# Mutational analysis of a minibinder against a TetR/AcrR family regulator

The target was a TetR/AcrR family transcriptional regulator from Eubacteriales, possibly represented by a single domain. Its binding site spanned several helices and adjoining loops, where nonpolar side chains lay among charged, mostly acidic ones.

Target sequence: MARNKHPEETVEKILAVSAKLFMEKGYEHTTLQDIIDNLGGLTKGAIYHHFKGKEEILLAIADRMGEQTEAWMRTVRDDPGLTGAEKLQKMFRASLENSDQTDLFVLAPNMLKNPKLMSILLESMIGEVLPNYMEPVLREAVADGSIRTDYPEELGELLLLLSNVWLNPMIYPATPEKTRRRMELYDQMLRSMGLDLLDQELLNQWERFCRLSQERL

Starting minibinder, with 71 residues in four helices: SVRRRIARVFEELFYFRRRGDREEAFEFAFRFVEELAKEYDDIDDEDDRRYIRRFIFRFFFFYPFFFSFFS

This is the structural model for those sequences.
Amino acid sequence: MARNKHPEETVEKILAVSAKLFMEKGYEHTTLQDIIDNLGGLTKGAIYHHFKGKEEILLAIADRMGEQTEAWMRTVRDDPGLTGAEKLQKMFRASLENSDQTDLFVLAPNMLKNPKLMSILLESMIGEVLPNYMEPVLREAVADGSIRTDYPEELGELLLLLSNVWLNPMIYPATPEKTRRRMELYDQMLRSMGLDLLDQELLNQWERFCRLSQERL
Amino acid sequence: SVRRRIARVFEELFYFRRRGDREEAFEFAFRFVEELAKEYDDIDDEDDRRYIRRFIFRFFFFYPFFFSFFS
């Protein structure tokens, strides 16, 4: 019997099938045997090699939430077929085109009333997003000529601050009309540096999100 | 543990997501995130603190993918 040549692939399959069953039947009503039966060709022993029961599977699903998103972000960051500017555009568009983003802006409370939450988010932006994603992509963008700036690191800091604080109605409240004006100014600033990150559809989406958020407040 | 607490939140999110109750799923998850933030400084284990930071960050910055796991 050959050893597992792709252990991550086997784990991912187990987690995907399990998550689907948890969604369809509910976690409490899904048994380990249900999962085994839906894995098509994996043995009971192969599953027990990775997980002792459905609680370990749930823990692994929870651990991987956001890791799939980060893995996708790394795939974009490392894509040799994209310029640095295209990588930035692709990352920004993904968050704005998902309907789940609407729920965040509509339902989230005012972050200014949650200073500890704000502090934790800023800590993560500075310590993780900036060095692992923004700085490498902006340095690449300068090197490949898709962005012209003498300040790639400072631009990354500024882009993160503006997009996540200034343009975020949960943190820096504004009317939908004011939000549109901020987005237009942001787009103008980016275009002056050769960055084409925003288009009319994204501007309309963001204004719509802020309008929905205000109607709930 | 923090890891286990977060895993049990997913149990509830599967329930809401299955029903199509996206608004309720988000409200539940956001309230949990607020509670974690209030507890953050009281948690001694640095691995747990880092896990909380990553979870909260992923919730707010990668939120569109937070629920896409089930699509």

All structures and binding changes were computed for each variant rather than measured. Each design was made from, and compared with, the best sequence up to that point, called the parent sequence. Mutations always refer to the binder.

## F30L

F30L appeared inconsequential for predicted binding and was not kept. In helix 2, the phenylalanine had rested against target A108, P109 and L117, whereas the smaller leucine reached only P109. The binder shifted, and its R53 gained a salt bridge to target E128, which may have offset the loss.

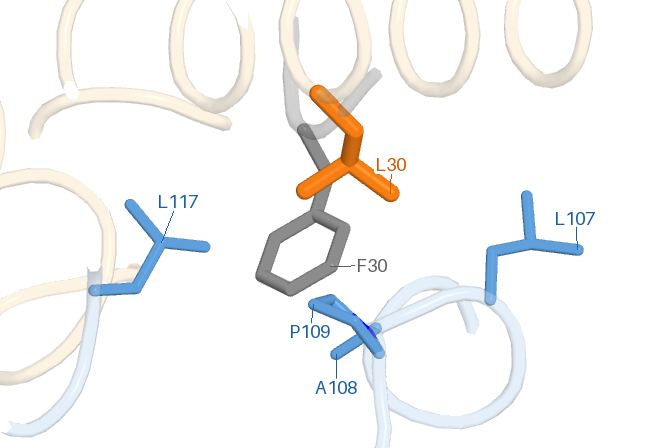
F30L, with the old side chain in gray, the new one in orange and target L107, A108, P109 and L117 in blue. In every panel, a dashed line is a polar contact in that particular model; the discussion ignores those that don't recur across predictions.

## F14E, R58K, F65L and F66I

The variant combining F14E, R58K, F65L and F66I was predicted to be detrimental and was discarded. It could not be placed reliably on the target, so its contacts were unknown. Binder F14 had occupied a nonpolar patch including target F22, M23 and L58, while R58, F65 and F66 had engaged the target helix bearing M65, T69 and E70. Burying a glutamate was plausibly costly, but no mutation could be singled out.

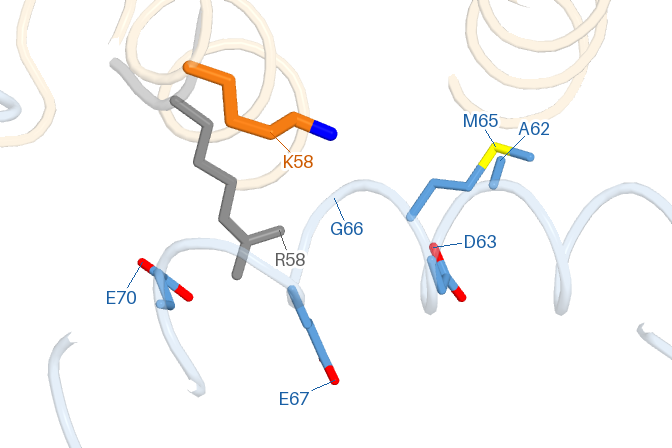
R58K, shown with target D63, M65, G66 and E70.

## R22S

The binder was changed by R22S, with no net effect on modelled binding, and the parent sequence stood. This helix 2 arginine had formed salt bridges to target D100 and D103; serine only grazed target L104. The bridges were apparently dispensable, or were balanced by new contacts with target F105 as the binder shifted.

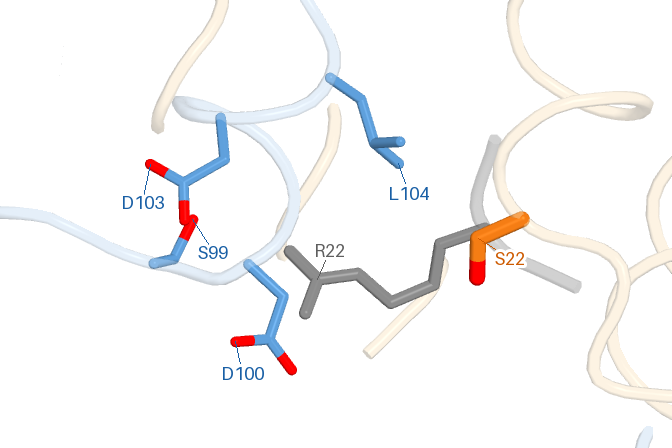
R22S beside target S99, D100, D103 and L104.

## E23Y

With E23Y, the binder was expected to bind about equally well, so the mutation was left out. Tyrosine preserved this helix 2 position's contact with target L107 but gave up the salt bridge to target R216, suggesting that the charge pair contributed little.

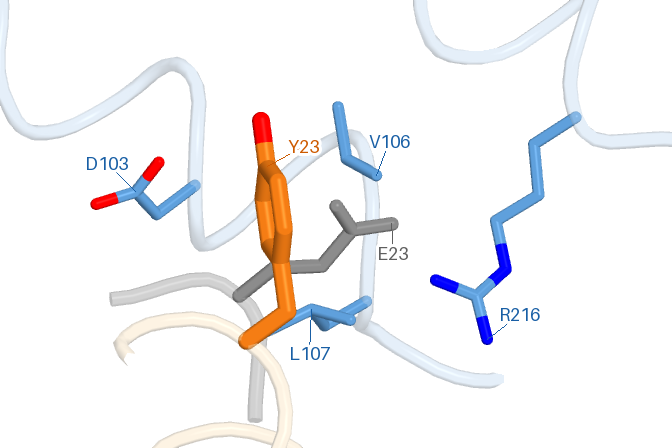
E23Y with target D103, V106, L107 and R216.

## R4K

R4K appeared neutral for computed binding and was not adopted. Both side chains are long and positively charged, and either could form the salt bridge from helix 1 to target E55.

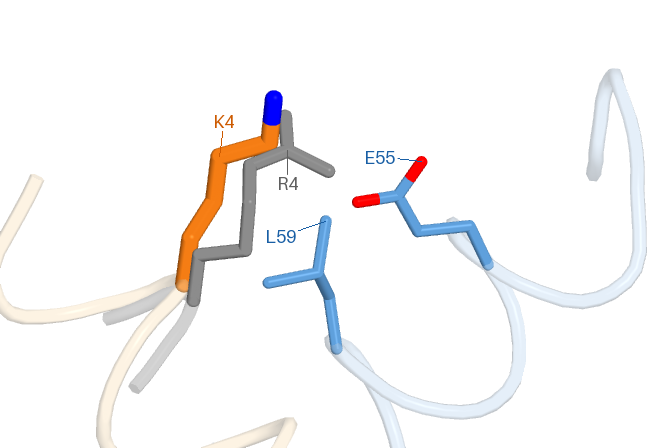
R4K near target E55 and L59.

## F60A

For F60A, the predicted verdict was little change, and the parent sequence was retained. The helix 3 phenylalanine had nestled among target L104, M111, L117, L121 and M170, of which alanine touched only L121. The binder moved and made other contacts, but these did not readily explain why so much nonpolar packing could be spared.

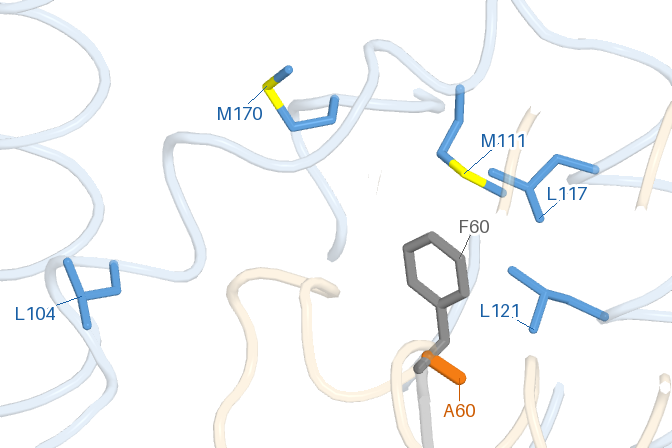
F60A among target L104, M111, L117, L121 and M170.

## E23R

Introducing E23R had no net effect on predicted binding, and it was set aside. Arginine still lay against target L107 but brought a positive charge close to target R216, formerly a salt-bridge partner. As with tyrosine, charge seemed to matter little here.

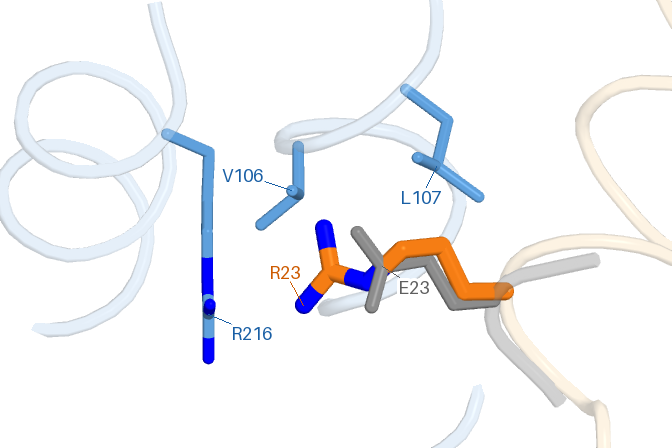
E23R with target V106, L107 and R216.

## Y51V

A binder carrying Y51V was predicted to bind about as well as the parent sequence, which remained in place. Tyrosine had hydrogen-bonded from helix 3 to target D63, while the short, nonpolar valine found no consistent partner. As the binder shifted, new contacts with target E123 and E128 may have compensated.

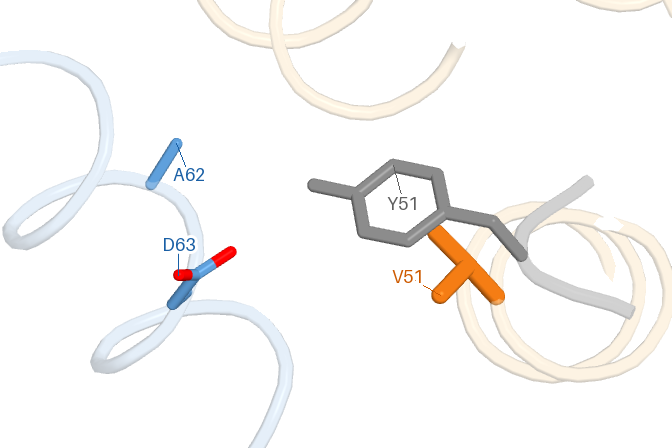
Y51V beside target A62 and D63.

## R54N and P64N

R54N and P64N together appeared inconsequential for modelled binding, and neither was kept. In helix 3, N54 replaced a salt bridge to target E70 with marginal contact. In helix 4, N64 lost the proline's contact with target N98 and made no lasting substitute. Gains in the altered pose, including a salt bridge from binder R8 to target E55, possibly restored the balance.

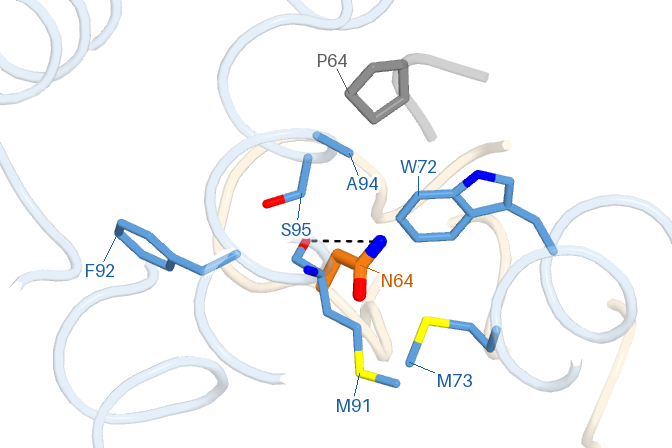
P64N, with the old binder superimposed on the new pose, near target W72, M73, A94 and S95.

## R22D

The R22D variant was predicted to be beneficial and became the parent sequence. Aspartate gave up the salt bridges to target D100 and D103 and settled against target L104, while binder F26, F59 and F60 gained contact with target F105. Removing arginine could not alone explain the gain, since serine had been neutral. The fuller contact with L104 and the recruitment of helix 3 aromatics to F105 may have made the difference.

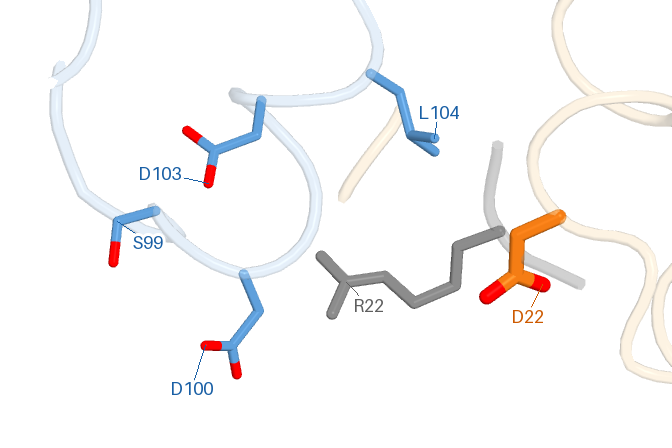
R22D beside target S99, D100, D103 and L104.

## R17K and R58I

The binder was changed by R17K and R58I; predicted binding was enhanced, and both were carried forward. In helix 1, lysine lay against target M23, which arginine had only brushed. In helix 3, isoleucine exchanged hydrogen bonds to the target backbone and a salt bridge to target E70 for packing across target M65, G66 and T69. A compact nonpolar group may suit the helix surface left open by glycine, although neither mutation was tested alone.

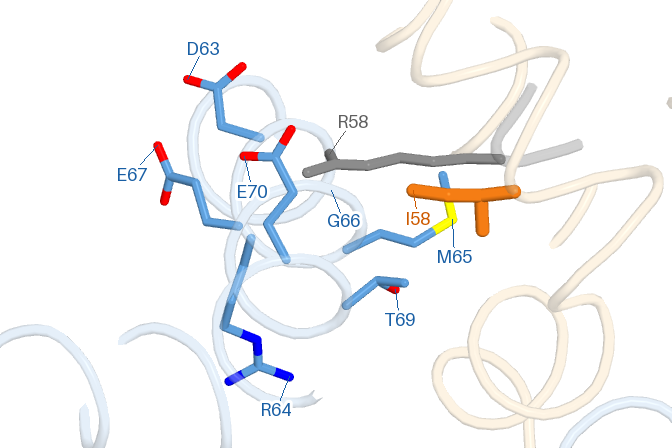
R58I with target M65, G66, T69 and E70.

## A7M and K17S

With A7M and K17S, both in helix 1, the binder was expected to bind worse, and the pair was rejected. Methionine kept alanine's contacts with target L58 and L59 and also reached target E55, while serine largely withdrew from target M23. Crowding at position 7 or lost reach at position 17 could each have been responsible.

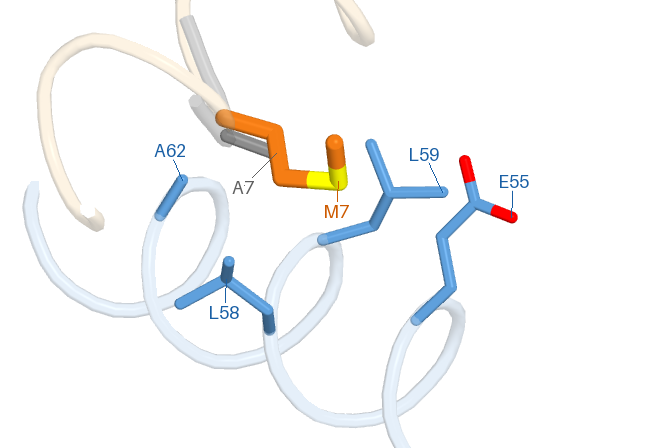
A7M among target E55, L58, L59 and A62.

## F62I

F62I appeared detrimental to predicted binding and was dropped. From the loop between helices 3 and 4, phenylalanine had spanned target T69, W72 and M73, but isoleucine retained only T69. Binder I58 also lost contact with target M65. The shorter, branched side chain probably could not cover the surface that the flat ring had.

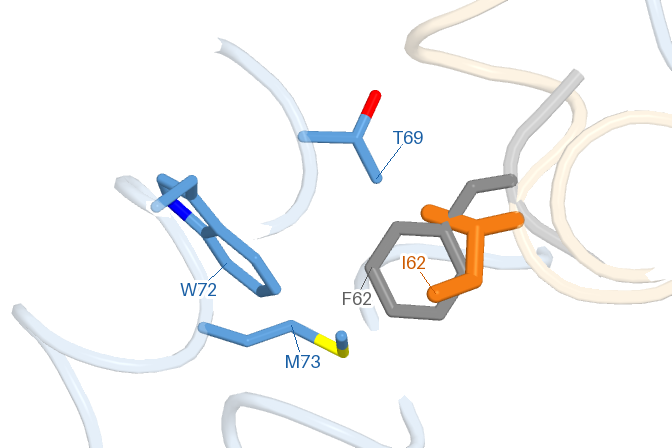
F62I with target T69, W72 and M73.

## P64D

For P64D, the computed verdict was favorable, and the mutation entered the parent sequence. Proline had by then only skimmed target A94, whereas aspartate hydrogen-bonded to target S99. Binder K17 and R18 also gained hydrogen bonds, to target Q101 and the M23 backbone. Asparagine had found no stable partner in an earlier background, so the benefit may have depended on the carboxylate or on the intervening mutations.

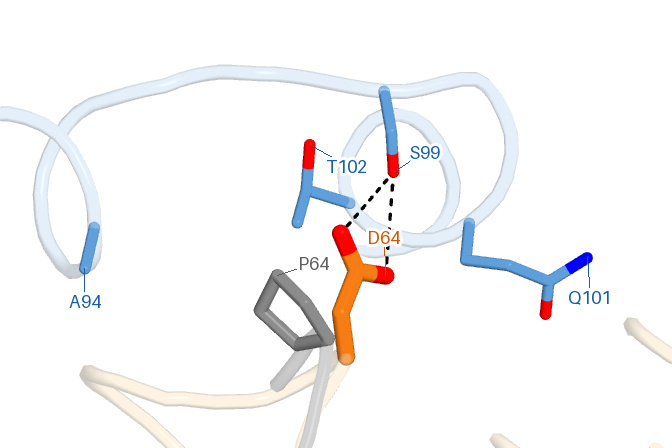
P64D near target A94, S99, Q101 and T102.

## Y63P

Introducing Y63P enhanced modelled binding, and it was retained. Tyrosine had contacted target Q101, T102 and F105; proline kept only F105, while binder F67 took up Q101. Proline is often favorable at the start of a helix and may have steadied helix 4, though the contacts alone did not account for the gain.

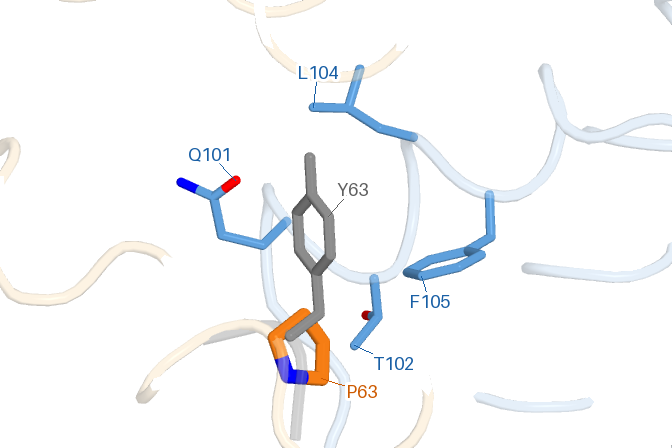
Y63P with target Q101, T102, L104 and F105.

## E11R and F14Y

With E11R and F14Y, the binder was predicted to bind about equally well, leaving the parent sequence unchanged. In helix 1, arginine maintained contact with target Y27 and removed a negative charge near target E28. Tyrosine occupied much the same nonpolar patch as phenylalanine but lost target I61. The effects may have been small or may have cancelled.

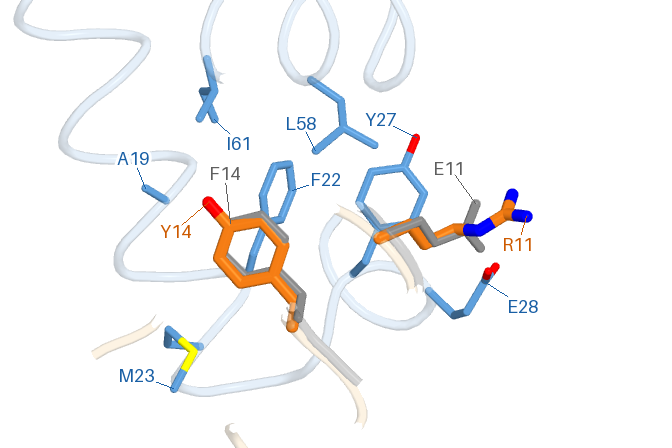
F14Y and E11R with target F22, M23, Y27, E28, L58 and I61.

## F14Y, Y51R, R54E and F59L

F14Y, Y51R, R54E and F59L together appeared beneficial to predicted binding, and all were carried forward. Binder Y14 held target F22, M23 and L58 but lost A19 and I61. In helix 3, R51 replaced a hydrogen bond to target D63 with a salt bridge, E54 traded a salt bridge to target E70 for like-charge proximity, and L59 scarcely reached target F105, which phenylalanine had lain against. The new salt bridge was the most evident chemical gain, but its contribution was not isolated.

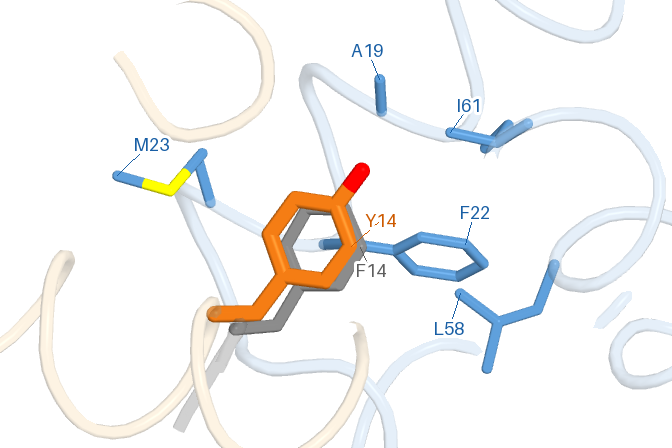
F14Y among target A19, F22, M23, L58 and I61.

## A7L, E11S, R51V and F57I

The variant with A7L, E11S, R51V and F57I was predicted to be strongly detrimental and was rejected. Binder V51 lost the salt bridge to target D63, and I57 in helix 3 left target V129 for L121 and S124. Helix 1 seemed to slide: L7 left target L59 for F22 and Y27, S11 moved from target Y27 to M23, and Y14 lost target F22 and L58. Added bulk at position 7 may have displaced the helix, consistent with the design containing A7M, but other mutations accompanied it both times.

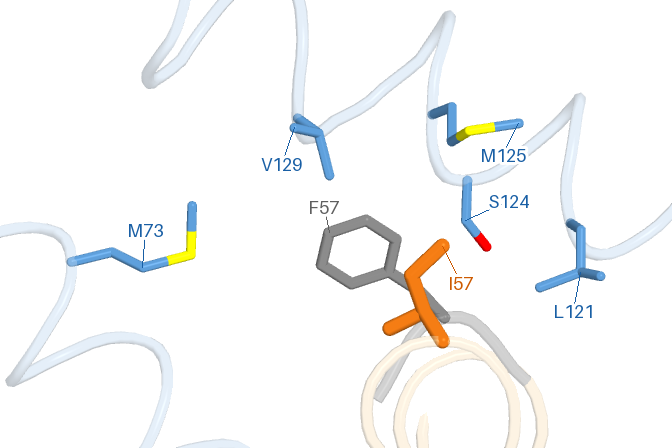
F57I with target M73, L121, S124, M125 and V129.

## The resulting binder

The best design carried F14Y, R17K, R22D, Y51R, R54E, R58I, F59L, Y63P and P64D. It was predicted to bind far better than the starting minibinder, and its interface was modelled with confidence.

Final sequence: SVRRRIARVFEELYYFKRRGDDEEAFEFAFRFVEELAKEYDDIDDEDDRRRIREFIFILFFFPDFFFSFFS

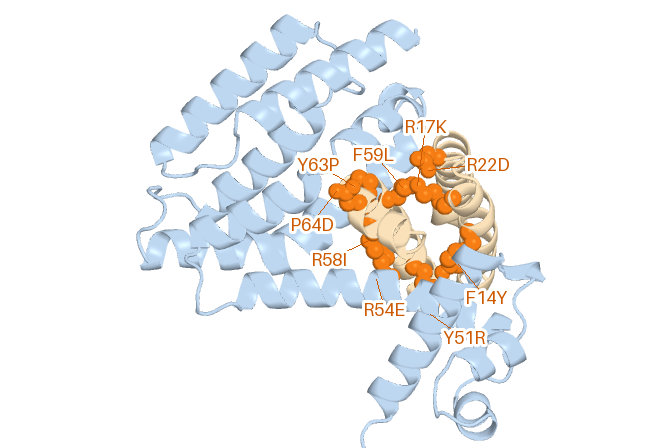
The final complex, with the target in pale blue, the binder in pale orange and side chains that differ from the start as orange spheres.

## What the predictions favored

The predictions favored a largely nonpolar interface edged with salt bridges. In binder helix 1, this meant a small residue at position 7 against target L58 and L59, an aromatic ring at 14 against target F22 and M23, and lysine at 17 reaching M23. The target helix bearing M65 and T69 was covered by binder I58 and the phenylalanines of helix 4, with the clearest evidence for an aromatic ring at binder position 62.

Single mutations supported aspartate at binder position 22, proline at 63 beside target F105, and a hydrogen-bonding aspartate at 64, whose final partner was target N98. Basic residues at binder positions 3, 4, 51 and 53 complemented target D63, E55, E123 and E128. Position 23 tolerated either charge, and positions 30 and 60 accepted smaller side chains, at least in the starting background.

The predictions argued against replacing binder F62 with isoleucine. Less certainly, because the mutations came in groups, they also disfavored bulk at position 7, a charge at 14, a short side chain at 17 and loss of the rings at 57, 65 and 66.